Engineer: The target is a PadR N-terminal domain-containing transcription regulator from Actinomycetes: MTGPTRAVLHVFLSADDVDHYGLAIGAATRLPSGTVHPILARLEGLDWLSSRWEDVDPADAGRPRRRLYRLTESGRTQARAAVAAADERRARLARRPALTPVQP

The starting binder is an antibody Fv, numbered sequentially along each chain: VH: QVQLVQSGAEVKKPGASVKVSCKAFGYNFLMYSIHWVRQAPGQGLEWVGWIVPSNGNTRYAQKFQGRVTMTRDTSISTAYMELSRLRSDDTAVYYCARKSVKLGQALDSWGQGTMVTVSS VL: DIQMTQSPSSVSASVGDRVTIACQASQYISKDLNWYQQRPGKAPQLLIYAASSLLSGVPSRFSGSGSGTDFTLTINSLQPEDFATYYCQQSYSRIYTFGGGTKLEIK

Folding the sequences together gives this model.
């Protein structure tokens, strides 16, 4: 699992019973939309997310409809496990010995 | 280091409203939900609700539905809880706390608390 | 809502004693059970998450166990700083609930 995917999953896990949308996810993760949207599409393809269009009239809202994403029941379980596994791998890699600098 | 700093103590009359602030330091405010928990004198902890800073979504305990409003100002990393139509049994210390994603969804950092006293 | 029943409500103990605090959920919560310590006049502090995982910096005399509905916090060899109130809390539901607390007093 990539660093950007882990960051997106962290947003969903921080609030696992509400809708999220790409611009808010991008703001929280500091990821560009070209990174965020492929991740959302892949996670939806895995049935970790479900999505729907916002129930607003674009003319009344003064903006386009947003695509709303939410963790599925399976997605909540799988995302918790995947983030925990990724955090453990990162912790192991951080413990690797550093190269010893040549003494002065 | 993660820190949540709350606004100062409040004394209110019944029927008034109170708005407590919680300013976040030392982490990305948009990545973590903020929970509000209260504690009446000599009593246990009571969950009030939560807010998602990145999108403003909220969830409230049913007891507070209709009287509590949680908001945030992302430009100053600050969350707010407003409780209206105050009664004497709303007298409590109100805490904000951050929900951890990787520590079992636990509340891993707490503000110092804000005493709200409701008396006539 | 998931009800969390904590027992005992209070316990008197001496320095060096072993204390066990129970927490029971009204329904299955997996290992999504957290323990907090609250000293008088202070905010709660996380001690144990995911039923049995100690937060960094928490002394090894604290331990947690359980899964499903029945959970236990154990404090081995009580120290003076351990006299406080302890709360369990479930994070399984999107609506969090706390146990009623256990006040640990010096005998």

Where does it sit?

Analyst: The heavy chain covers the target from His10 to Thr29, two helical stretches and the loop between them. Heavy CDR3 and the light chain also reach a helical face bearing target Arg76, Arg80 and Asp87. All structures and binding outcomes here are predictions, unsupported by any affinity measurement.

Engineer: Each round is compared with the parent, the best design so far. What does heavy V101S do?

Analyst: Predicted binding is weaker, so the parent stays. Heavy Val101 rests against target His10, Leu13 and Ser14. The variant has no reliable pose, but the smaller, polar serine probably gives up some of that packing.

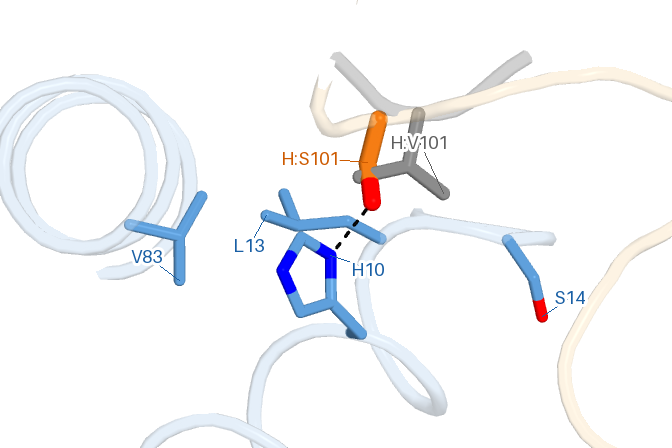
Heavy V101S beside target His10, Leu13 and Ser14, with the old side chain gray, the new one orange and target residues blue. In every panel, a dashed line is a polar contact in that particular model; the description keeps to bonds found in a majority of the models.

Engineer: And heavy S54G + N55L?

Analyst: The pair is expected to hurt and is dropped. Heavy Ser54 only grazes target Ala24 and Ala28, while heavy Asn55 hydrogen-bonds to the backbone of target Asp19. Leucine's side chain cannot make that bond, and glycine may loosen the loop, though the variant's placement is uncertain.

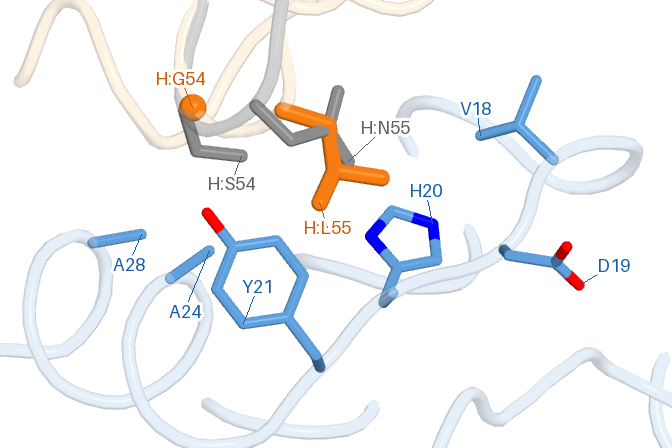
Heavy S54G + N55L, overlaid on the parent's pose, near target Asp19, Ala24 and Ala28.

Engineer: What about heavy S33D + S54T?

Analyst: Modelled binding is weaker, so both serines stay. Heavy Ser33 hydrogen-bonds to the backbone of target Ser14, and aspartate would replace its hydroxyl with a charge that may fit poorly. Threonine adds bulk near target Ala24 and Ala28. Without a dependable pose, either remains a possible cause.

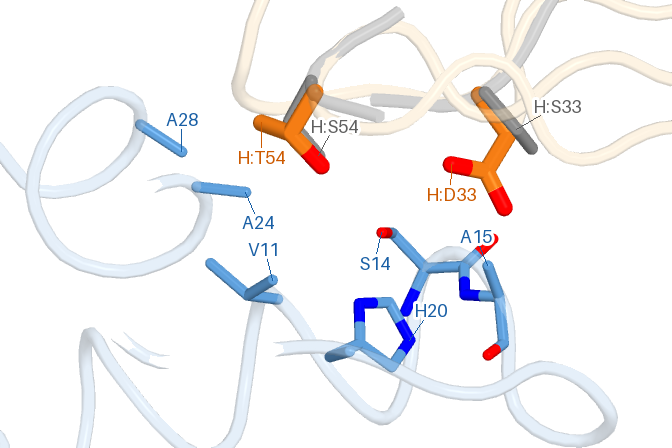
Heavy S33D + S54T, superimposed on the parent's pose, with target Ser14, Ala24 and Ala28.

Engineer: How does light R94S fare?

Analyst: Predicted binding is much stronger, and this becomes the parent. Light Arg94 lies against target Asp17 without forming a salt bridge. Serine keeps the contact and adds a hydrogen bond. Heavy Arg59 already pairs with that aspartate, so a short hydroxyl plausibly serves it better than a second long, positive side chain.

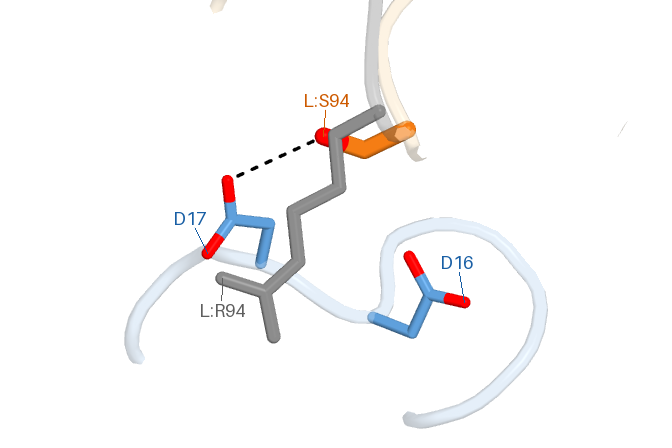
Light R94S beside target Asp16 and Asp17.

Engineer: From there, heavy N28E + V101T?

Analyst: That is expected to hurt badly, and neither is kept. Heavy Asn28 bonds to the backbone of target Ala28, and glutamate is longer and lacks its amide donor. Threonine keeps valine's shape but brings a hydroxyl toward target Leu13. Both explanations are inferences, since no clear binding mode emerges.

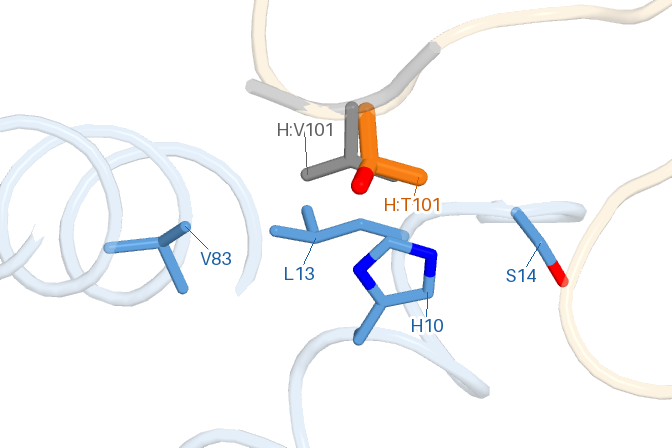
Heavy V101T among target His10, Leu13, Ser14 and Val83.

Engineer: What happens with heavy N55Y + K102I?

Analyst: Computed binding is weaker, leaving the parent in place. Heavy Tyr55 trades the backbone bond at target Asp19 for bonds to His20 and the Tyr21 backbone, and packs against both and Ala24. Heavy Ile102 still touches target Asp87. Elsewhere, heavy Asn57 loses its bond to target Asp19, and heavy Trp50 and Gln105 lose their packing on target Ala15 and Arg80, respectively. Those losses may outweigh the local gains.

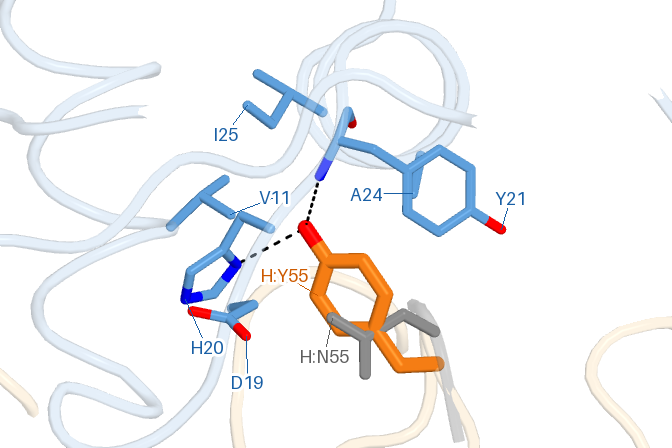
Heavy N55Y with target Asp19, His20, Tyr21 and Ala24.

Engineer: And heavy L30F + light S94K?

Analyst: Predicted binding is far weaker, so the pair is discarded. Heavy Leu30 sits on target Ala27 and Ala28, where phenylalanine may be too bulky. Lysine removes the serine hydroxyl bonded to target Asp17 and restores a long, positive side chain like the earlier arginine. The new contacts cannot be assigned reliably.

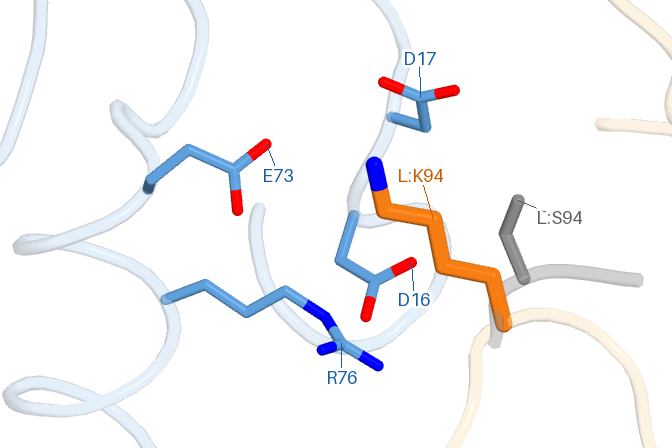
Light S94K near target Asp16, Asp17, Glu73 and Arg76.

Engineer: What of heavy Y32H + S33D?

Analyst: These are expected to hurt a great deal, and the parent stands. Heavy Tyr32 only brushes target Ser14, whose backbone heavy Ser33 holds. Both variants with aspartate at heavy 33 lack a trustworthy pose, which casts suspicion on it, although it never appears alone.

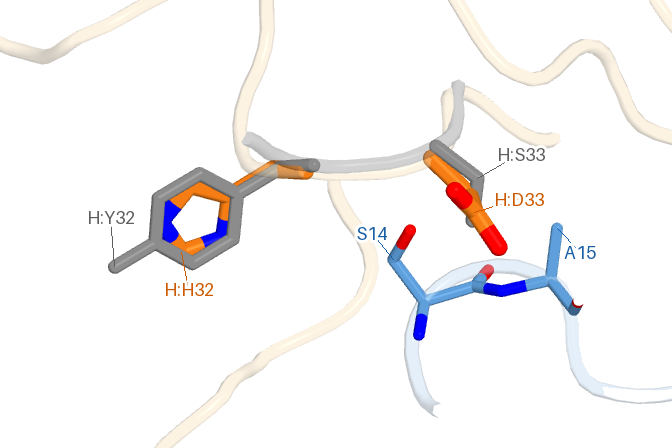
Heavy Y32H + S33D, laid over the parent's pose, beside target Ser14 and Ala15.

Engineer: How about heavy K102T + Q105H?

Analyst: Much stronger predicted binding makes this the new parent. Heavy Lys102 merely lies against target Asp87, whereas threonine keeps that contact and hydrogen-bonds to both Asp87 and target Arg6. Heavy His105 rests on target Arg80, as glutamine does. Heavy Ser54 and Asn55 also gain packing on target Ala24 and Tyr21, respectively. The new bonds are a plausible cause, but the two substitutions cannot be credited separately.

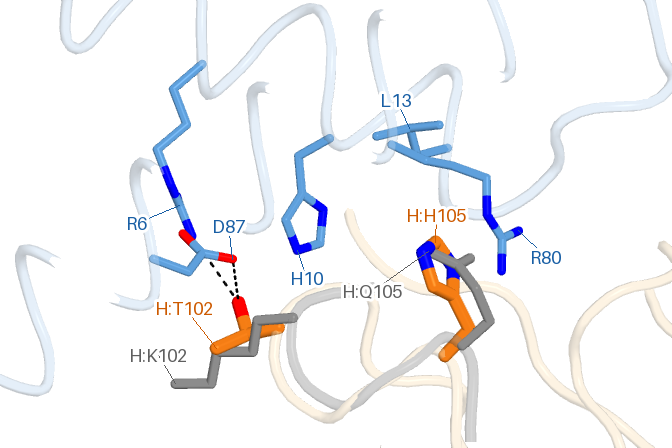
Heavy K102T + Q105H with target Arg6, Arg80 and Asp87.

Engineer: What does heavy N55R + K99I give?

Analyst: Far weaker modelled binding, so neither carries forward. In the parent, heavy Asn55 bonds to target His20 and the Asp19 backbone and touches Tyr21. Heavy Lys99 bonds to the target Leu13 backbone and touches Ser14. Arginine may be too long for the first site, and isoleucine has no side-chain donor for the second. The variant's pose is unresolved.

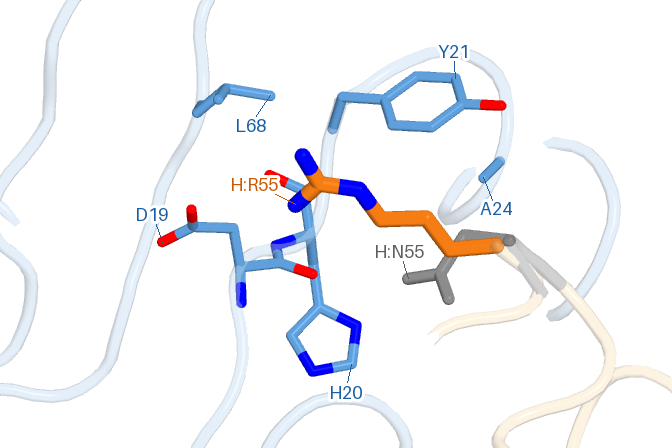
Heavy N55R, overlaid on the parent's pose, near target Asp19, His20 and Tyr21.

Engineer: And heavy N57V alone?

Analyst: It is expected to hurt, so asparagine stays. Valine still packs against target Val18 but loses the bond to the Asp19 backbone. Other hydrogen bonds shift too: heavy Lys99 and His105 gain them to target Ser14 and Arg80, while heavy Arg59 and light Ser91 lose them to target Asp17 and Arg80. Packing alone seems insufficient at heavy 57.

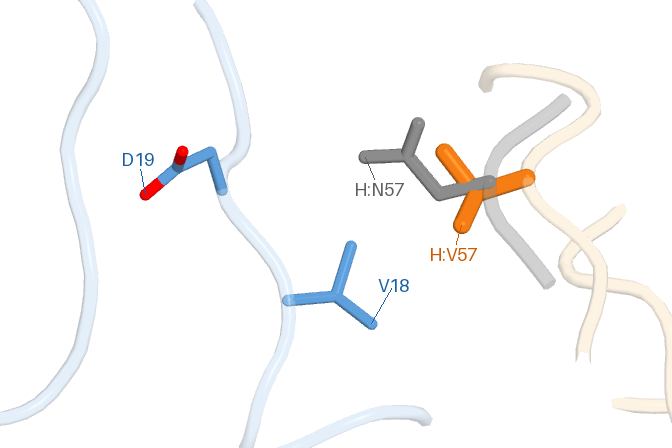
Heavy N57V beside target Val18 and Asp19.

Engineer: What about heavy N28S + N57F?

Analyst: Predicted binding is weaker, and the parent holds. Heavy Ser28 hardly reaches target Ala28, losing the backbone bond. Heavy Phe57 lies against target Val18 and Asp19 without asparagine's hydrogen bond. Heavy His105 gains a bond to target Arg80, apparently too little to offset two lost holds on the backbone.

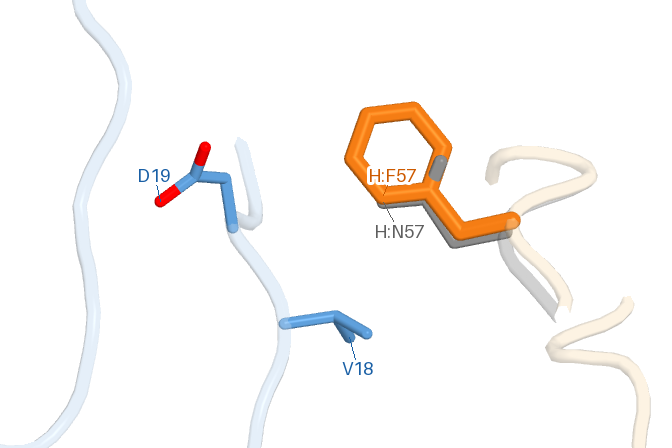
Heavy N57F with target Val18 and Asp19.

Engineer: How does heavy L30F + light S91D do?

Analyst: Computed binding is much weaker, and both are set aside. Phenylalanine may again crowd target Ala27 and Ala28. Light Ser91 bonds to target Arg80 through its own backbone, so an aspartate side chain there need not reach that charge. With no credible pose, the blame cannot be divided.

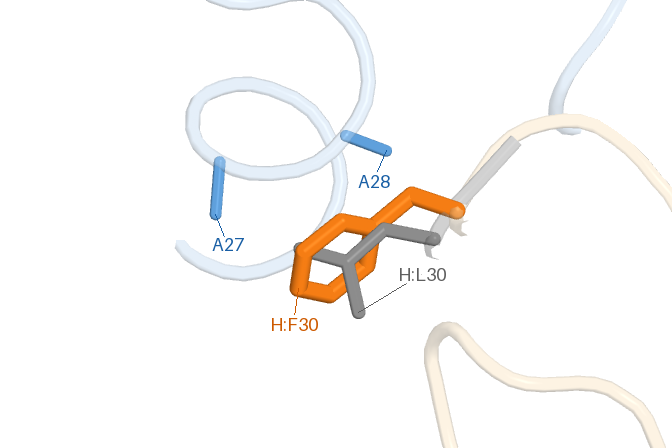
Heavy L30F next to target Ala27 and Ala28.

Engineer: And heavy S33T + T102S?

Analyst: The pair is expected to help and becomes the parent. Heavy Thr33 keeps the bond to the target Ser14 backbone, adds one to its side chain and packs against it. Heavy Lys99 also gains a bond to that backbone. Heavy Ser102 retains its contacts with target Asp87 but loses Arg6, and some heavy-chain packing on target His10 and Ala15 disappears. The closer fit around target Ser14 may outweigh those costs, though neither substitution is isolated.

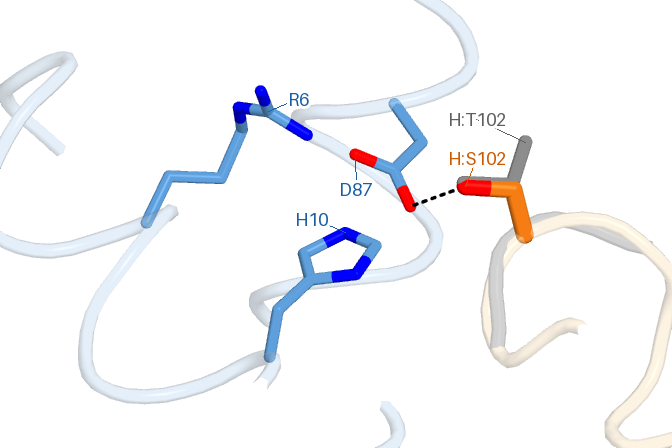
Heavy T102S near target Arg6, His10 and Asp87.

Engineer: What comes of heavy T33L + S102N?

Analyst: Predicted binding is far weaker, so threonine and serine remain. Heavy Leu33 touches target Ser14 and Ala15 but makes neither of threonine's hydrogen bonds. Heavy Asn102 bonds to target Asp87 without packing against it. Contacts with target His10 return, while heavy Trp50, Ser54 and Asn55 lose theirs with target Ala15, Ala24 and His20, respectively. The larger side chains may be unsettling the fit of heavy CDR2.

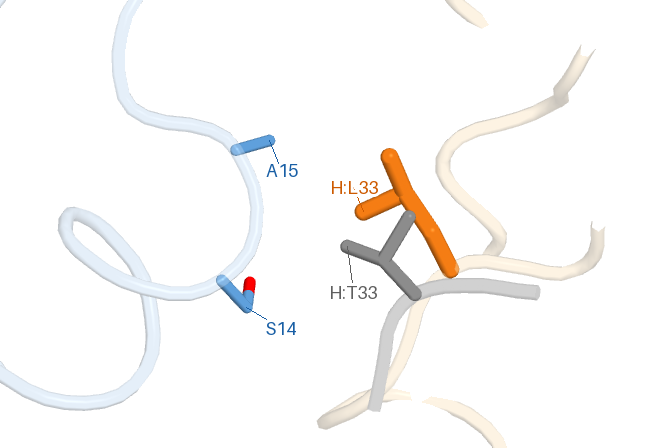
Heavy T33L beside target Ser14 and Ala15.

Engineer: And heavy N28D?

Analyst: This substitution is expected to hurt and is not kept. Aspartate forms a salt bridge with target Arg30 but gives up the bond to the Ala28 backbone. The neutral amide's bond appears to be worth more, consistent with the glutamate and serine variants at this position.

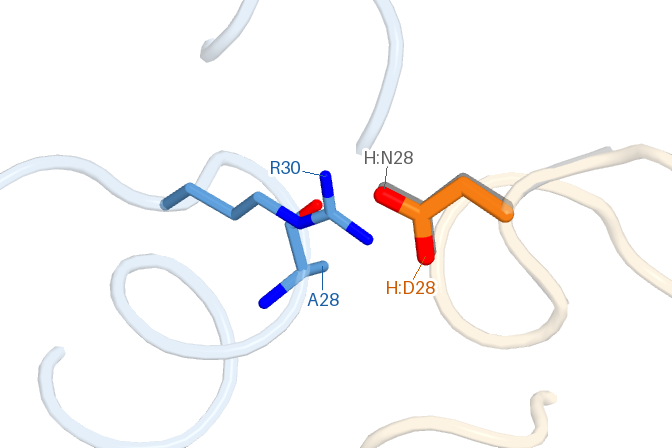
Heavy N28D with target Ala28 and Arg30.

Engineer: Which design is best overall?

Analyst: The one carrying heavy S33T + K102S + Q105H and light R94S, with a confidently modelled interface and much stronger predicted binding than the start: VH: QVQLVQSGAEVKKPGASVKVSCKAFGYNFLMYTIHWVRQAPGQGLEWVGWIVPSNGNTRYAQKFQGRVTMTRDTSISTAYMELSRLRSDDTAVYYCARKSVSLGHALDSWGQGTMVTVSS VL: DIQMTQSPSSVSASVGDRVTIACQASQYISKDLNWYQQRPGKAPQLLIYAASSLLSGVPSRFSGSGSGTDFTLTINSLQPEDFATYYCQQSYSSIYTFGGGTKLEIK

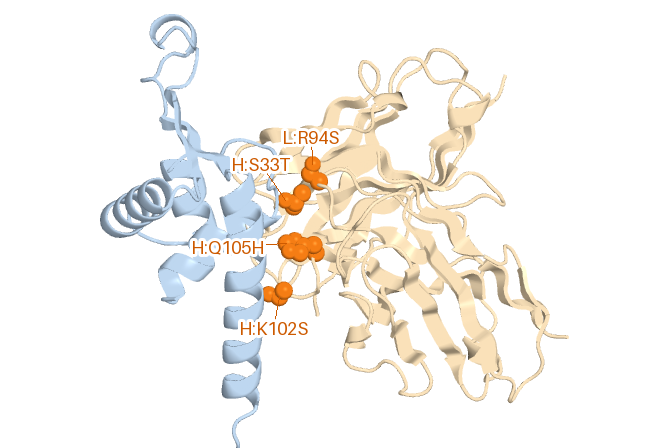
The whole final complex, with the target pale blue, the binder pale orange and side chains that differ from the start as orange spheres.

Engineer: So what does this target want from a binder?

Analyst: The predictions favor compact polar side chains that make hydrogen bonds. Serine at light 94, facing target Asp17, is the clearest case. Paired substitutions also support threonine at heavy 33 against target Ser14, serine or threonine at heavy 102 against target Asp87, and histidine at heavy 105 on target Arg80.

They also favor keeping the bonds to the target's backbone from heavy Asn28, Asn55, Asn57 and Lys99, along with the moderately sized nonpolar side chains of heavy Leu30 and Val101. Heavy Met31 and Trp50 add packing, and heavy Arg59 and light Asp32 form salt bridges with target Asp17 and Arg80, though no round varies these four.

The predictions argue against replacing those asparagines with hydrophobic residues and, less directly, against aspartate or leucine at heavy 33 and phenylalanine at heavy 30. Nor do they reward opposite charge for its own sake: at light 94, heavy 102 and heavy 28, the preferred designs carry a neutral hydrogen-bonding side chain even with a charged target residue close by.